# Shaping a minibinder for a Leptospira MqsR family toxin

The target, a type II toxin-antitoxin system MqsR family toxin from Leptospira: MAPTYSLEKIKKLIRENKCGMTVSATKDAFEYFTLNQDEAIEEVLDLKKENFKKTMPSKQVVGLFQDVYKKSISGKDAYIKLQISKKGDAVIISFHDYT

The starting binder, 69 residues long: MNKSIEERAAEGGEDYQTLLRLFDEFGRIRAAIKRAGPEGSAPLRIRLAEVKRVMRPYFSRIAPDDDDQ

Predicted structure:
């Protein structure tokens, strides 16, 4: 199964400073992994195609999809969910423990 | 609507503004711990724990955004 969004396009948007994290993703990245926003974004920049797990529909916006990645951080698996918003920004939707 | 902490802070949210400043301090201390190594980092780890403790009430006051749960 292929992701909805090219991982390279996600990373390009991040490098262009066209990126954000939701409040819940920011809270979870800090609480589960002790990462600030810059550090969490660096973990996204280090994602590989092999980390991709699934695509799922957004609960918030009909017709919009989100890609889920799994990555080990400090010995714990992270659930990282990404989308590109309607205005074209990369958005880190989720960043919590994968279990 | 999935507004970022930066967007909410720009709209005048003082708790979000304070949280961003605390995140910056947290990151600076984490970088200093890495530079100091295990032998020199004990006072920095105490400061890190204090910043983390101060941040907790701000997370309790802000509304959650969309999540995948």
């Amino acid at each position: 199964m292929a992701p909805t969004y090219s991982l390279e396009k996600i990373k390009k948007l991040i490098r262009e400073n066209k990126c954000g994290m939701t409040v819940s993703a920011t809270k979870d990245a800090f609480e589960y992994f002790t990462l600030n926003q810059d550090e969490a974004i660096e973990e996204v920049l280090d994602l590989k195609k092999e980390n991709f797990k699934k695509t799922m529909p957004s609960k918030q916006v009909v017709g919009l999809f989100q890609d889920v990645y799994k990555k080990s951080i400090s010995g714990k698996d992270a659930y990282i969910k990404l989308q590109i918003s309607k205005k074209g920004d990369a958005v880190i939707i989720s960043f919590h423990d994968y279990t | 609507m999935n507004k970022s902490i930066e967007e909410r802070a720009a709209e005048g949210g003082e708790d979000y503004q304070t949280l961003l400043r605390l995140f910056d301090e947290f990151g600076r201390i984490r970088a200093a711990i890495k530079r100091a190594g295990p032998e020199g980092s004990a006072p920095l780890r105490i400061r890190l724990a204090e910043v983390k403790r101060v941040m907790r009430p701000y997370f309790s006051r802000i509304a959650p955004d969309d999540d995948d749960q």

The site includes a helical stretch of the target carrying V23, S24, T26, K27 and F30, with T34, N36, Q37 and E39 just beyond it. It also takes in the loop from S58 to Q60 and strand residues such as M21, K81 and I93.

All structures and effects described here come from computation, and none was measured in the laboratory. Each design is compared with the parent sequence, the best one so far, and its mutations are kept only if it takes the parent's place. Mutations always refer to the binder.

## Helix 1 and the acidic tail

What does E6->D + D68->L do, shortening an acid in helix 1 and making a tail residue hydrophobic?

Predicted binding stays about the same. Neither this design nor the starting binder can be placed reliably on the target, so there are no contacts to compare, and the parent sequence stands.

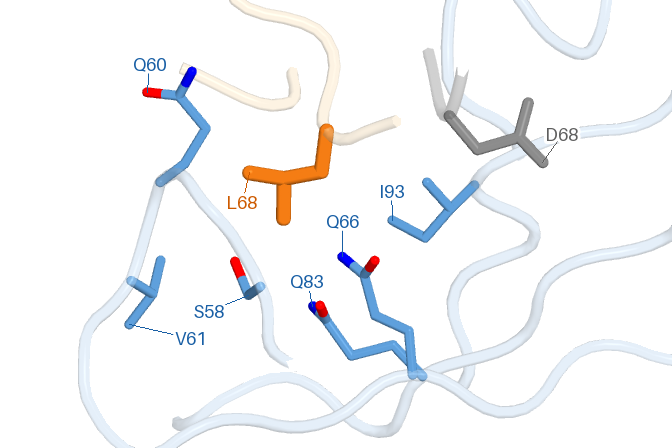
D68->L near target S58, Q60, Q66 and I93, with the old binder laid onto the new pose, the old side chain gray, the new one orange and target residues blue. In every panel, a dashed line is a polar contact in that particular model; the description keeps to bonds found in a majority of the models.

How does E6->D + D65->S fare, with a different tail aspartate replaced by a small polar residue?

No appreciable change in binding is predicted. The binder's position remains uncertain, and neither mutation is kept.

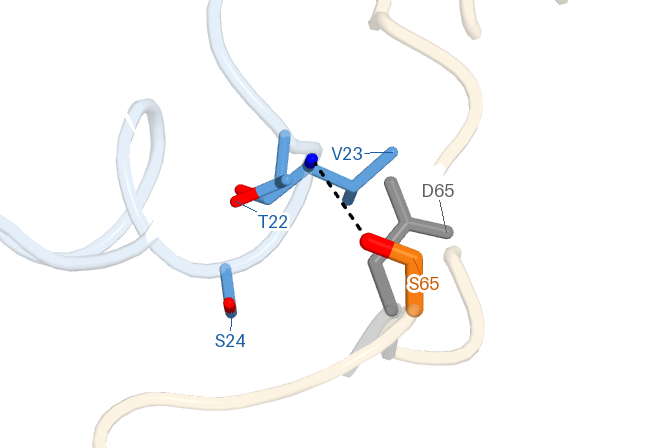
D65->S beside target T22, V23 and S24.

## The helices facing target V23 and F30

What follows from F59->L, which exchanges an aromatic ring in helix 3 for a branched aliphatic side chain?

This mutation is predicted to improve binding. The binder now takes a defined position, with L59 resting against target K27 and F30 and its backbone hydrogen bonding to K27. Leucine may fit between the lysine's hydrocarbon stem and the target ring more easily than a rigid phenylalanine does. L59 enters the parent sequence.

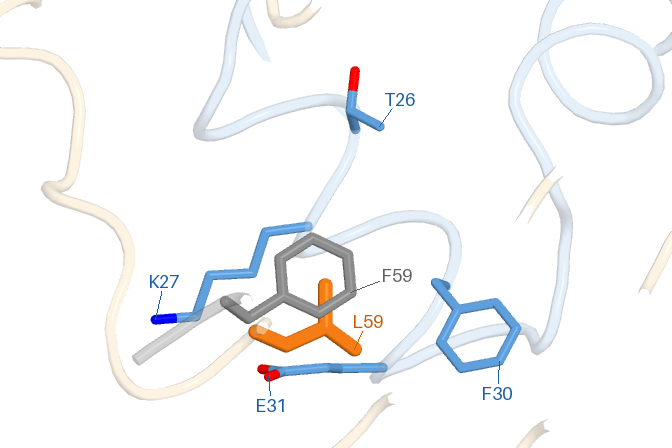
F59->L among target T26, K27, F30 and E31.

What is the effect of S4->T + R8->Y, in the N-terminal loop and helix 1?

The pair is predicted to improve binding, and both are carried forward. Binder S4 only grazes target M21, T22 and V23, whereas T4 packs against G20 and M21. Binder Y8 covers target V23, which R8 hardly reaches, and a ring plausibly suits that nonpolar surface better than a charged group.

Backbone pairing moves from binder K3 with target V23 to binder I5 with target M21. Binder E6 and I62 also gain hydrogen bonds to target Q37 and K27, respectively. Neither mutation can be credited alone.

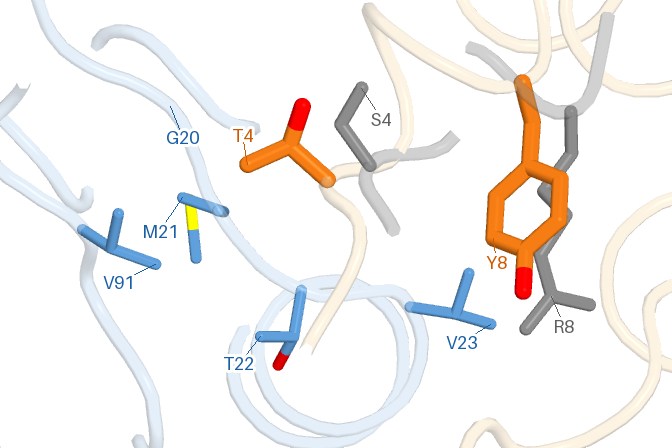
S4->T + R8->Y with target G20, M21, T22 and V23.

Does K52->R, which keeps a positive charge in helix 3, make a difference?

Yes, it is predicted to impair binding and is dropped. Lysine and arginine both lie against target F30, so the contacts leave the loss unexplained.

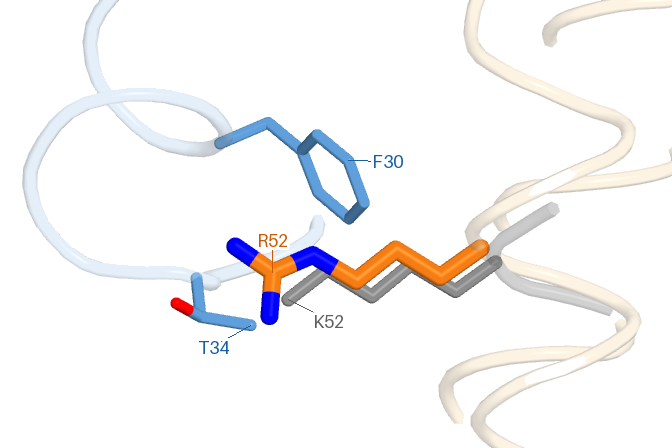
K52->R next to target F30 and T34.

What happens when M55->N puts a short amide in helix 3?

The prediction is impaired binding, so M55 stays. That methionine packs against target F30, while asparagine finds no lasting partner. The binder shifts, and its F23 also loses contact with F30. A long nonpolar side chain here probably helps hold the cluster around the target ring together.

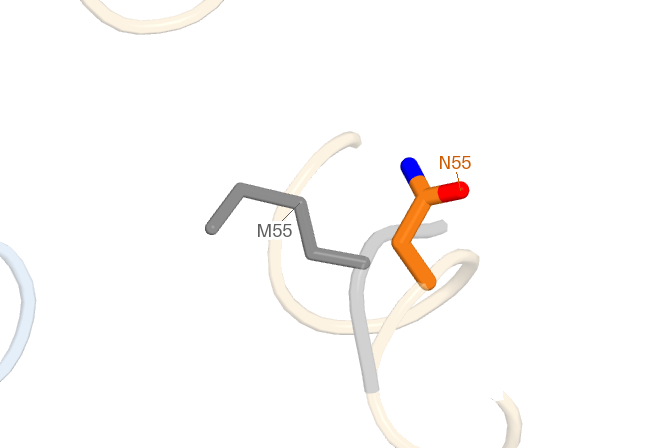
M55->N, with the old binder laid onto the new pose.

## The chain ends and the polar contacts

How does the binder respond to E6->Q + P64->K, in helix 1 and the loop after helix 3?

The combination is predicted to impair binding severely and is discarded. Binder Q6 keeps the hydrogen bond to target Q37, but K64 loses proline's light contact with target V23, S24 and K27. The backbones of binder L59 and I62 also let go of K27. Proline may brace this loop, although the change in charge at either position could contribute.

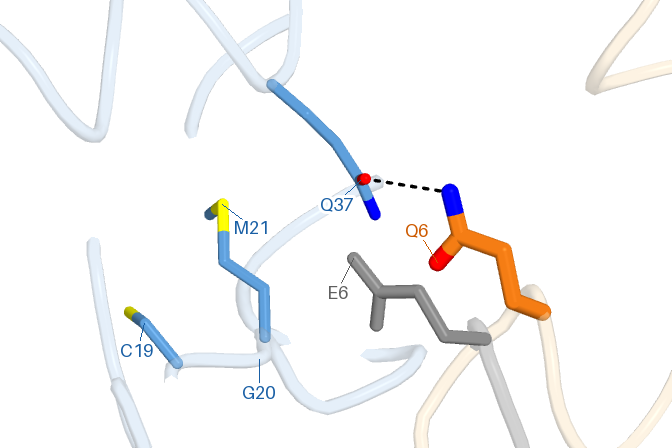
E6->Q near target G20, M21 and Q37.

What does N2->P do in the N-terminal loop?

Proline here is predicted to impair binding, and N2 is retained. Packing moves from target Q60 and I93 to T22 and Q60. Although binder I5 gains contacts with target V23 and T26, hydrogen bonds from binder E6 to target Q37 and from binder D68 to target S58 disappear. Those losses may outweigh the new packing.

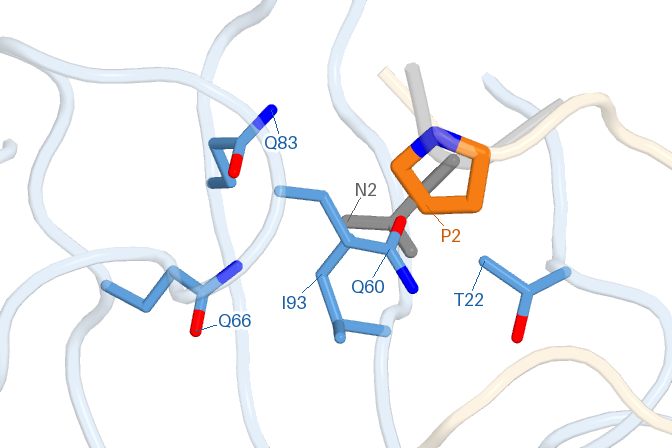
N2->P with target T22, Q60 and I93.

Where does M1->Q + K52->R lead, pairing a polar first residue with the helix 3 arginine?

It is predicted to impair binding, leaving the parent sequence unchanged. Binder Q1 makes a backbone hydrogen bond to target Q60, which M1 only brushes, while R52 still simply rests on target F30. Binder D67 replaces D68 at target S58, and binder E6 loses target Q37. The outcome resembles that of K52->R alone.

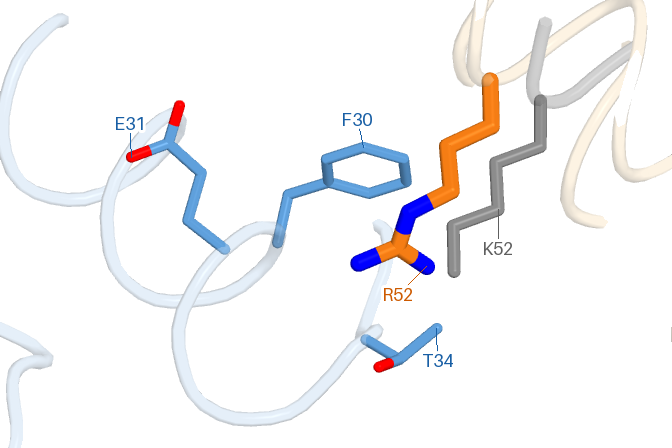
K52->R beside target F30, E31 and T34.

What comes of two conservative mutations in helix 2, Y16->W + R30->K?

Together they are predicted to impair binding greatly, and neither is kept. In the parent sequence, Y16 packs against target V23, while R30 forms a salt bridge with target E39 and a hydrogen bond to the backbone of target T34. The mutant has no reliable placement. Tryptophan may be too bulky, or lysine unable to bridge both partners as arginine does, but this design cannot separate the two.

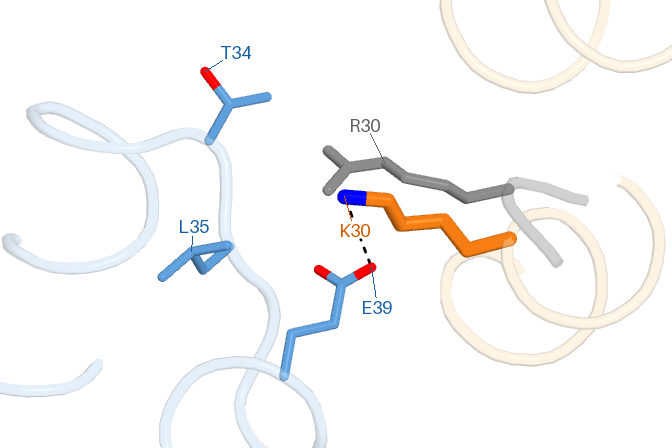
R30->K near target T34, L35 and E39.

How about Y8->W + Q69->M, enlarging the helix 1 ring and making the C-terminal side chain nonpolar?

A large impairment of binding is predicted, so the parent sequence stands. Binder Y8 lies against target V23, and the Q69 backbone hydrogen bonds to target K81. With both replaced, the binder no longer settles in a dependable position. Crowding near V23 is one possible cause.

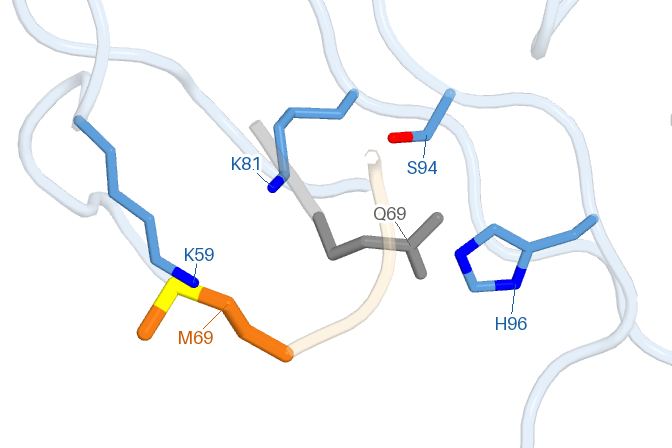
Q69->M near target K59, K81, S94 and H96, with the variant laid onto the earlier design's pose.

What results from A63->G + D68->S, two smaller residues in the C-terminal loop?

This design is predicted to impair binding and is set aside. Binder position 63 skims target V23 either way. Binder D68, however, hydrogen bonds to target S58 and Q66 and to the backbone of K59 and Q60, whereas S68 makes backbone bonds to target S94 and H96. Binder D67 takes over part of the old network, suggesting that this target loop favors a carboxylate, while binder E6 loses its bond to target Q37.

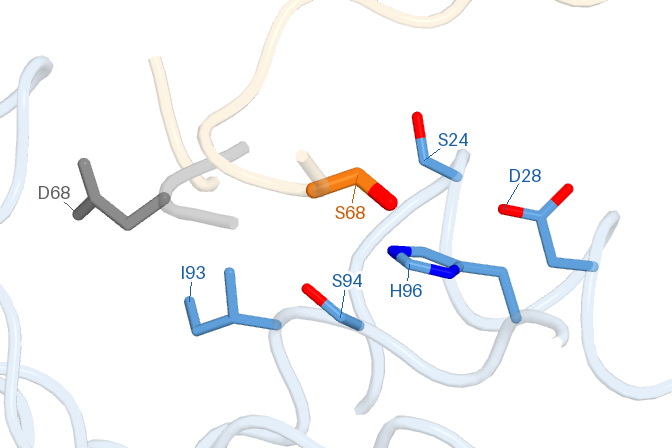
D68->S near target S24, D28, S94 and H96, with the old binder laid onto the new pose.

What does M1->Q + D65->I change at the two ends of the chain?

Predicted binding is essentially unchanged, and the parent sequence is retained. Binder Q1 gains a backbone bond to target Q60. Binder I65 keeps the packing on target V23 but gives up aspartate's hydrogen bonds to V23 and S24, while binder D67 picks up the S24 backbone. Binder L59 and I62 lose their bonds to target K27, so losing these is not always costly.

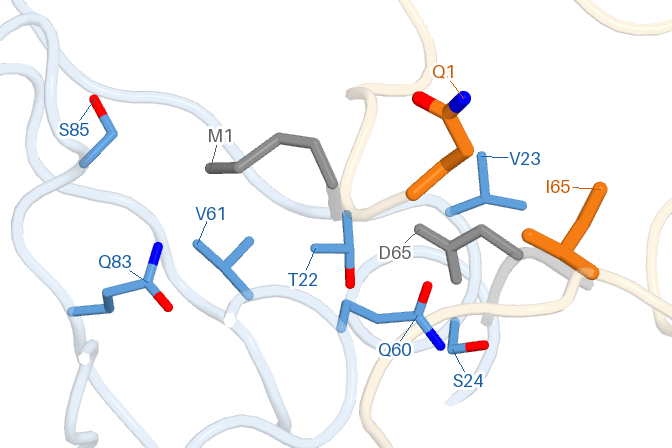
M1->Q + D65->I with target V23, S24, Q60 and V61.

How do two hydrophobic replacements in the terminal loops, T4->F + Q69->L, turn out?

They are predicted to impair binding and are not kept. Binder F4 packs against target C19 and G20 in place of G20 and M21, and L69 trades a backbone bond to target K81 for contact with K59. The binder shifts, breaking the backbone pairing between its I5 and target M21, perhaps to accommodate the larger ring.

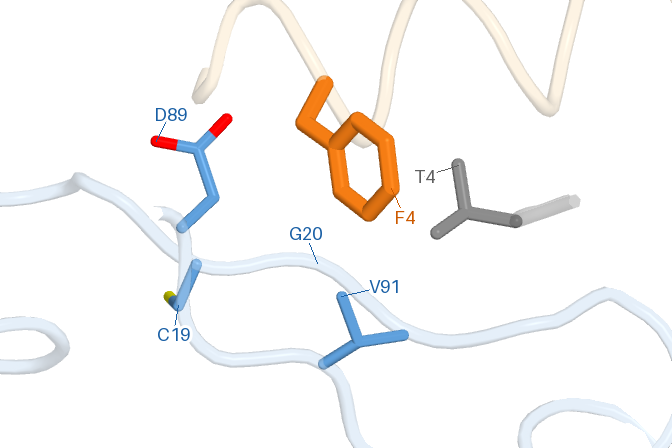
T4->F near target C19, G20 and V91, with the old binder laid onto the new pose.

## Helices 2 and 3 beside target T34 and N36

What is the outcome of G27->D + K52->R, adding an acid in helix 2 alongside the helix 3 arginine?

This pair is predicted to improve binding greatly and becomes the parent sequence. Binder G27 scarcely meets target N36, but D27 packs against it and forms a hydrogen bond, a natural match of carboxylate and amide. Binder R52 now supplements its packing with hydrogen bonds to target T34 and the F30 backbone. Binder F26 also reaches T34, while binder I5 leaves target M21 for V23 and T26.

Since K52->R alone is unfavorable, D27 makes the difference, possibly by seating the helices where arginine can use its hydrogen bond donors. D27 is not tested without R52.

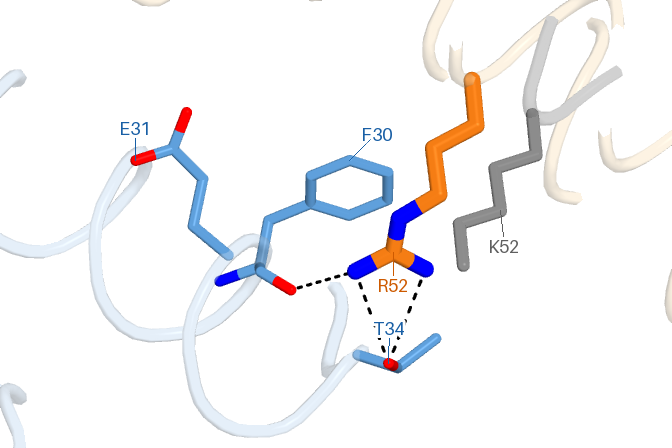
K52->R with target F30, E31 and T34.

What happens with F26->Y + R52->K, adding a hydroxyl in helix 2 and restoring lysine in helix 3?

Binding is predicted to be impaired, so F26 and R52 remain. Both new side chains still touch target F30, but Y26 loses the packing on target T34, and K52 lacks arginine's hydrogen bonds. A looser hold on T34 is a likely cause, and either mutation could be responsible.

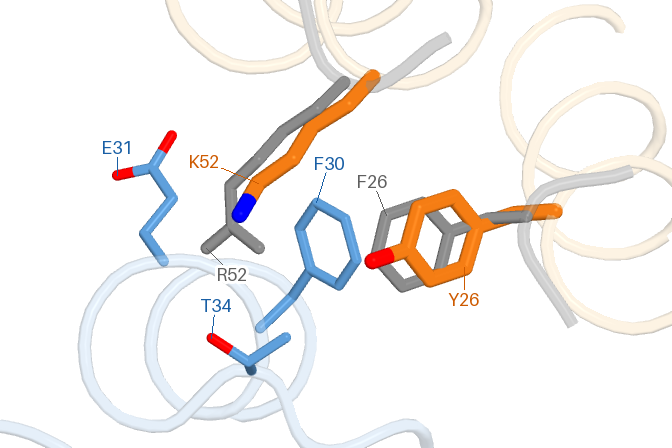
F26->Y + R52->K around target F30, E31 and T34.

## The surface around target V23 and K27

What does trimming the end of helix 3 and the following loop with S60->A + I62->V do?

The prediction is improved binding, and both mutations are adopted. Binder A60 gives up serine's faint contact with target K27. Binder V62 packs against target V23 and K27 as isoleucine does, and adds a backbone hydrogen bond to K27. Binder D66 also gains hydrogen bonds to target S24. The smaller side chains may let the loop settle closer, though their separate effects are unknown.

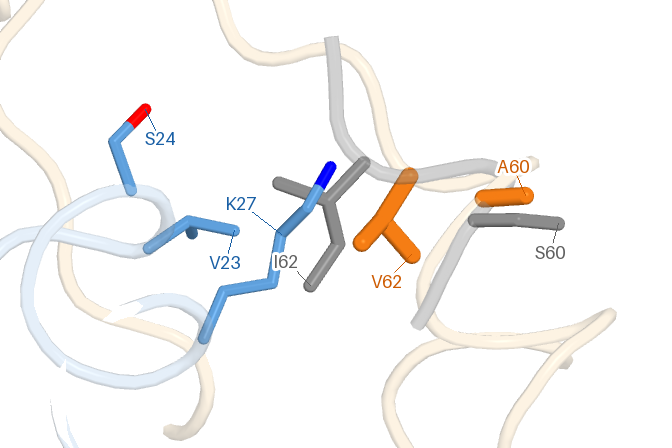
S60->A + I62->V beside target V23, S24 and K27.

How does Y8->W behave on its own in helix 1?

It is predicted to impair binding sharply, and Y8 stays. Tryptophan still packs against target V23, but the binder shifts. Its N2 leaves target T22, and its L59 and V62 lose their backbone bonds to target K27. The larger ring seems to displace the binder, which also fits the result of Y8->W + Q69->M.

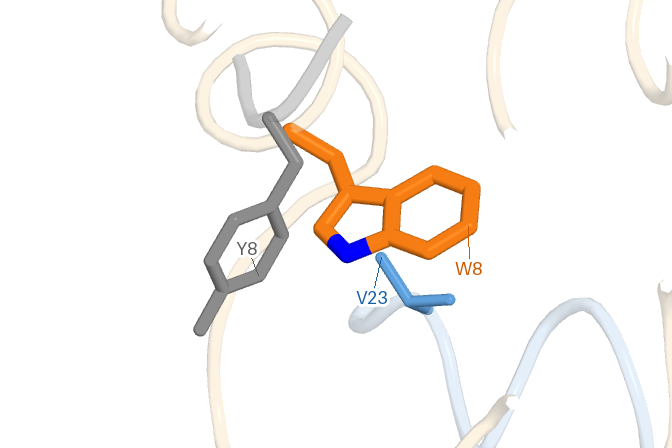
Y8->W next to target V23.

## The whole interface

The best design carries S4->T + R8->Y + G27->D + K52->R + F59->L + S60->A + I62->V. It is predicted to bind far better than the starting binder, and its interface is modelled with confidence.

Its sequence: MNKTIEEYAAEGGEDYQTLLRLFDEFDRIRAAIKRAGPEGSAPLRIRLAEVRRVMRPYLARVAPDDDDQ

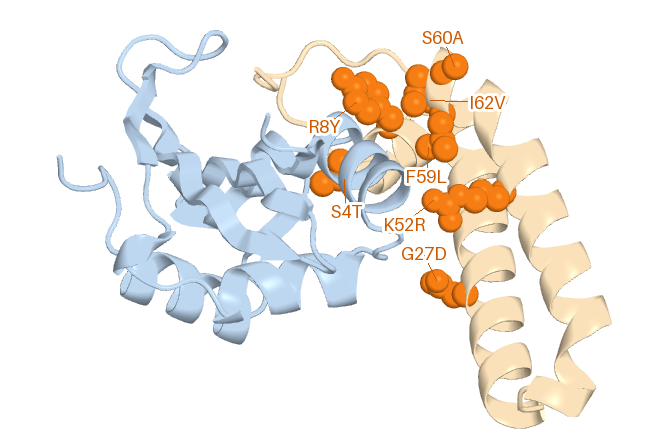
The final complex, with the target pale blue, the binder pale orange and side chains that differ from the start as orange spheres.

The predictions favor nonpolar cover for two target residues. Target F30 is surrounded by binder F23, F26, M55 and L59, and target V23 by binder I5, Y8, Y16, V62 and P64. Fit appears to count for more than bulk, with leucine preferred to phenylalanine at 59 and tyrosine to tryptophan at 8.

Around these patches, they favor matched polar partners: binder D27 for target N36, binder R30 for target E39, and binder R52 for target T34, provided D27 accompanies it. The binder backbone at 59 and 62 meets target K27. The acidic tail serves target S24 and the S58 to Q60 loop, through D66 and D67 in the best design.

They disfavor tryptophan at binder position 8, asparagine at 55, proline at 2, and arginine at 52 without D27. Replacing binder Y16, F26, R30, P64 or D68 also calls for caution, though that evidence comes only from paired mutations.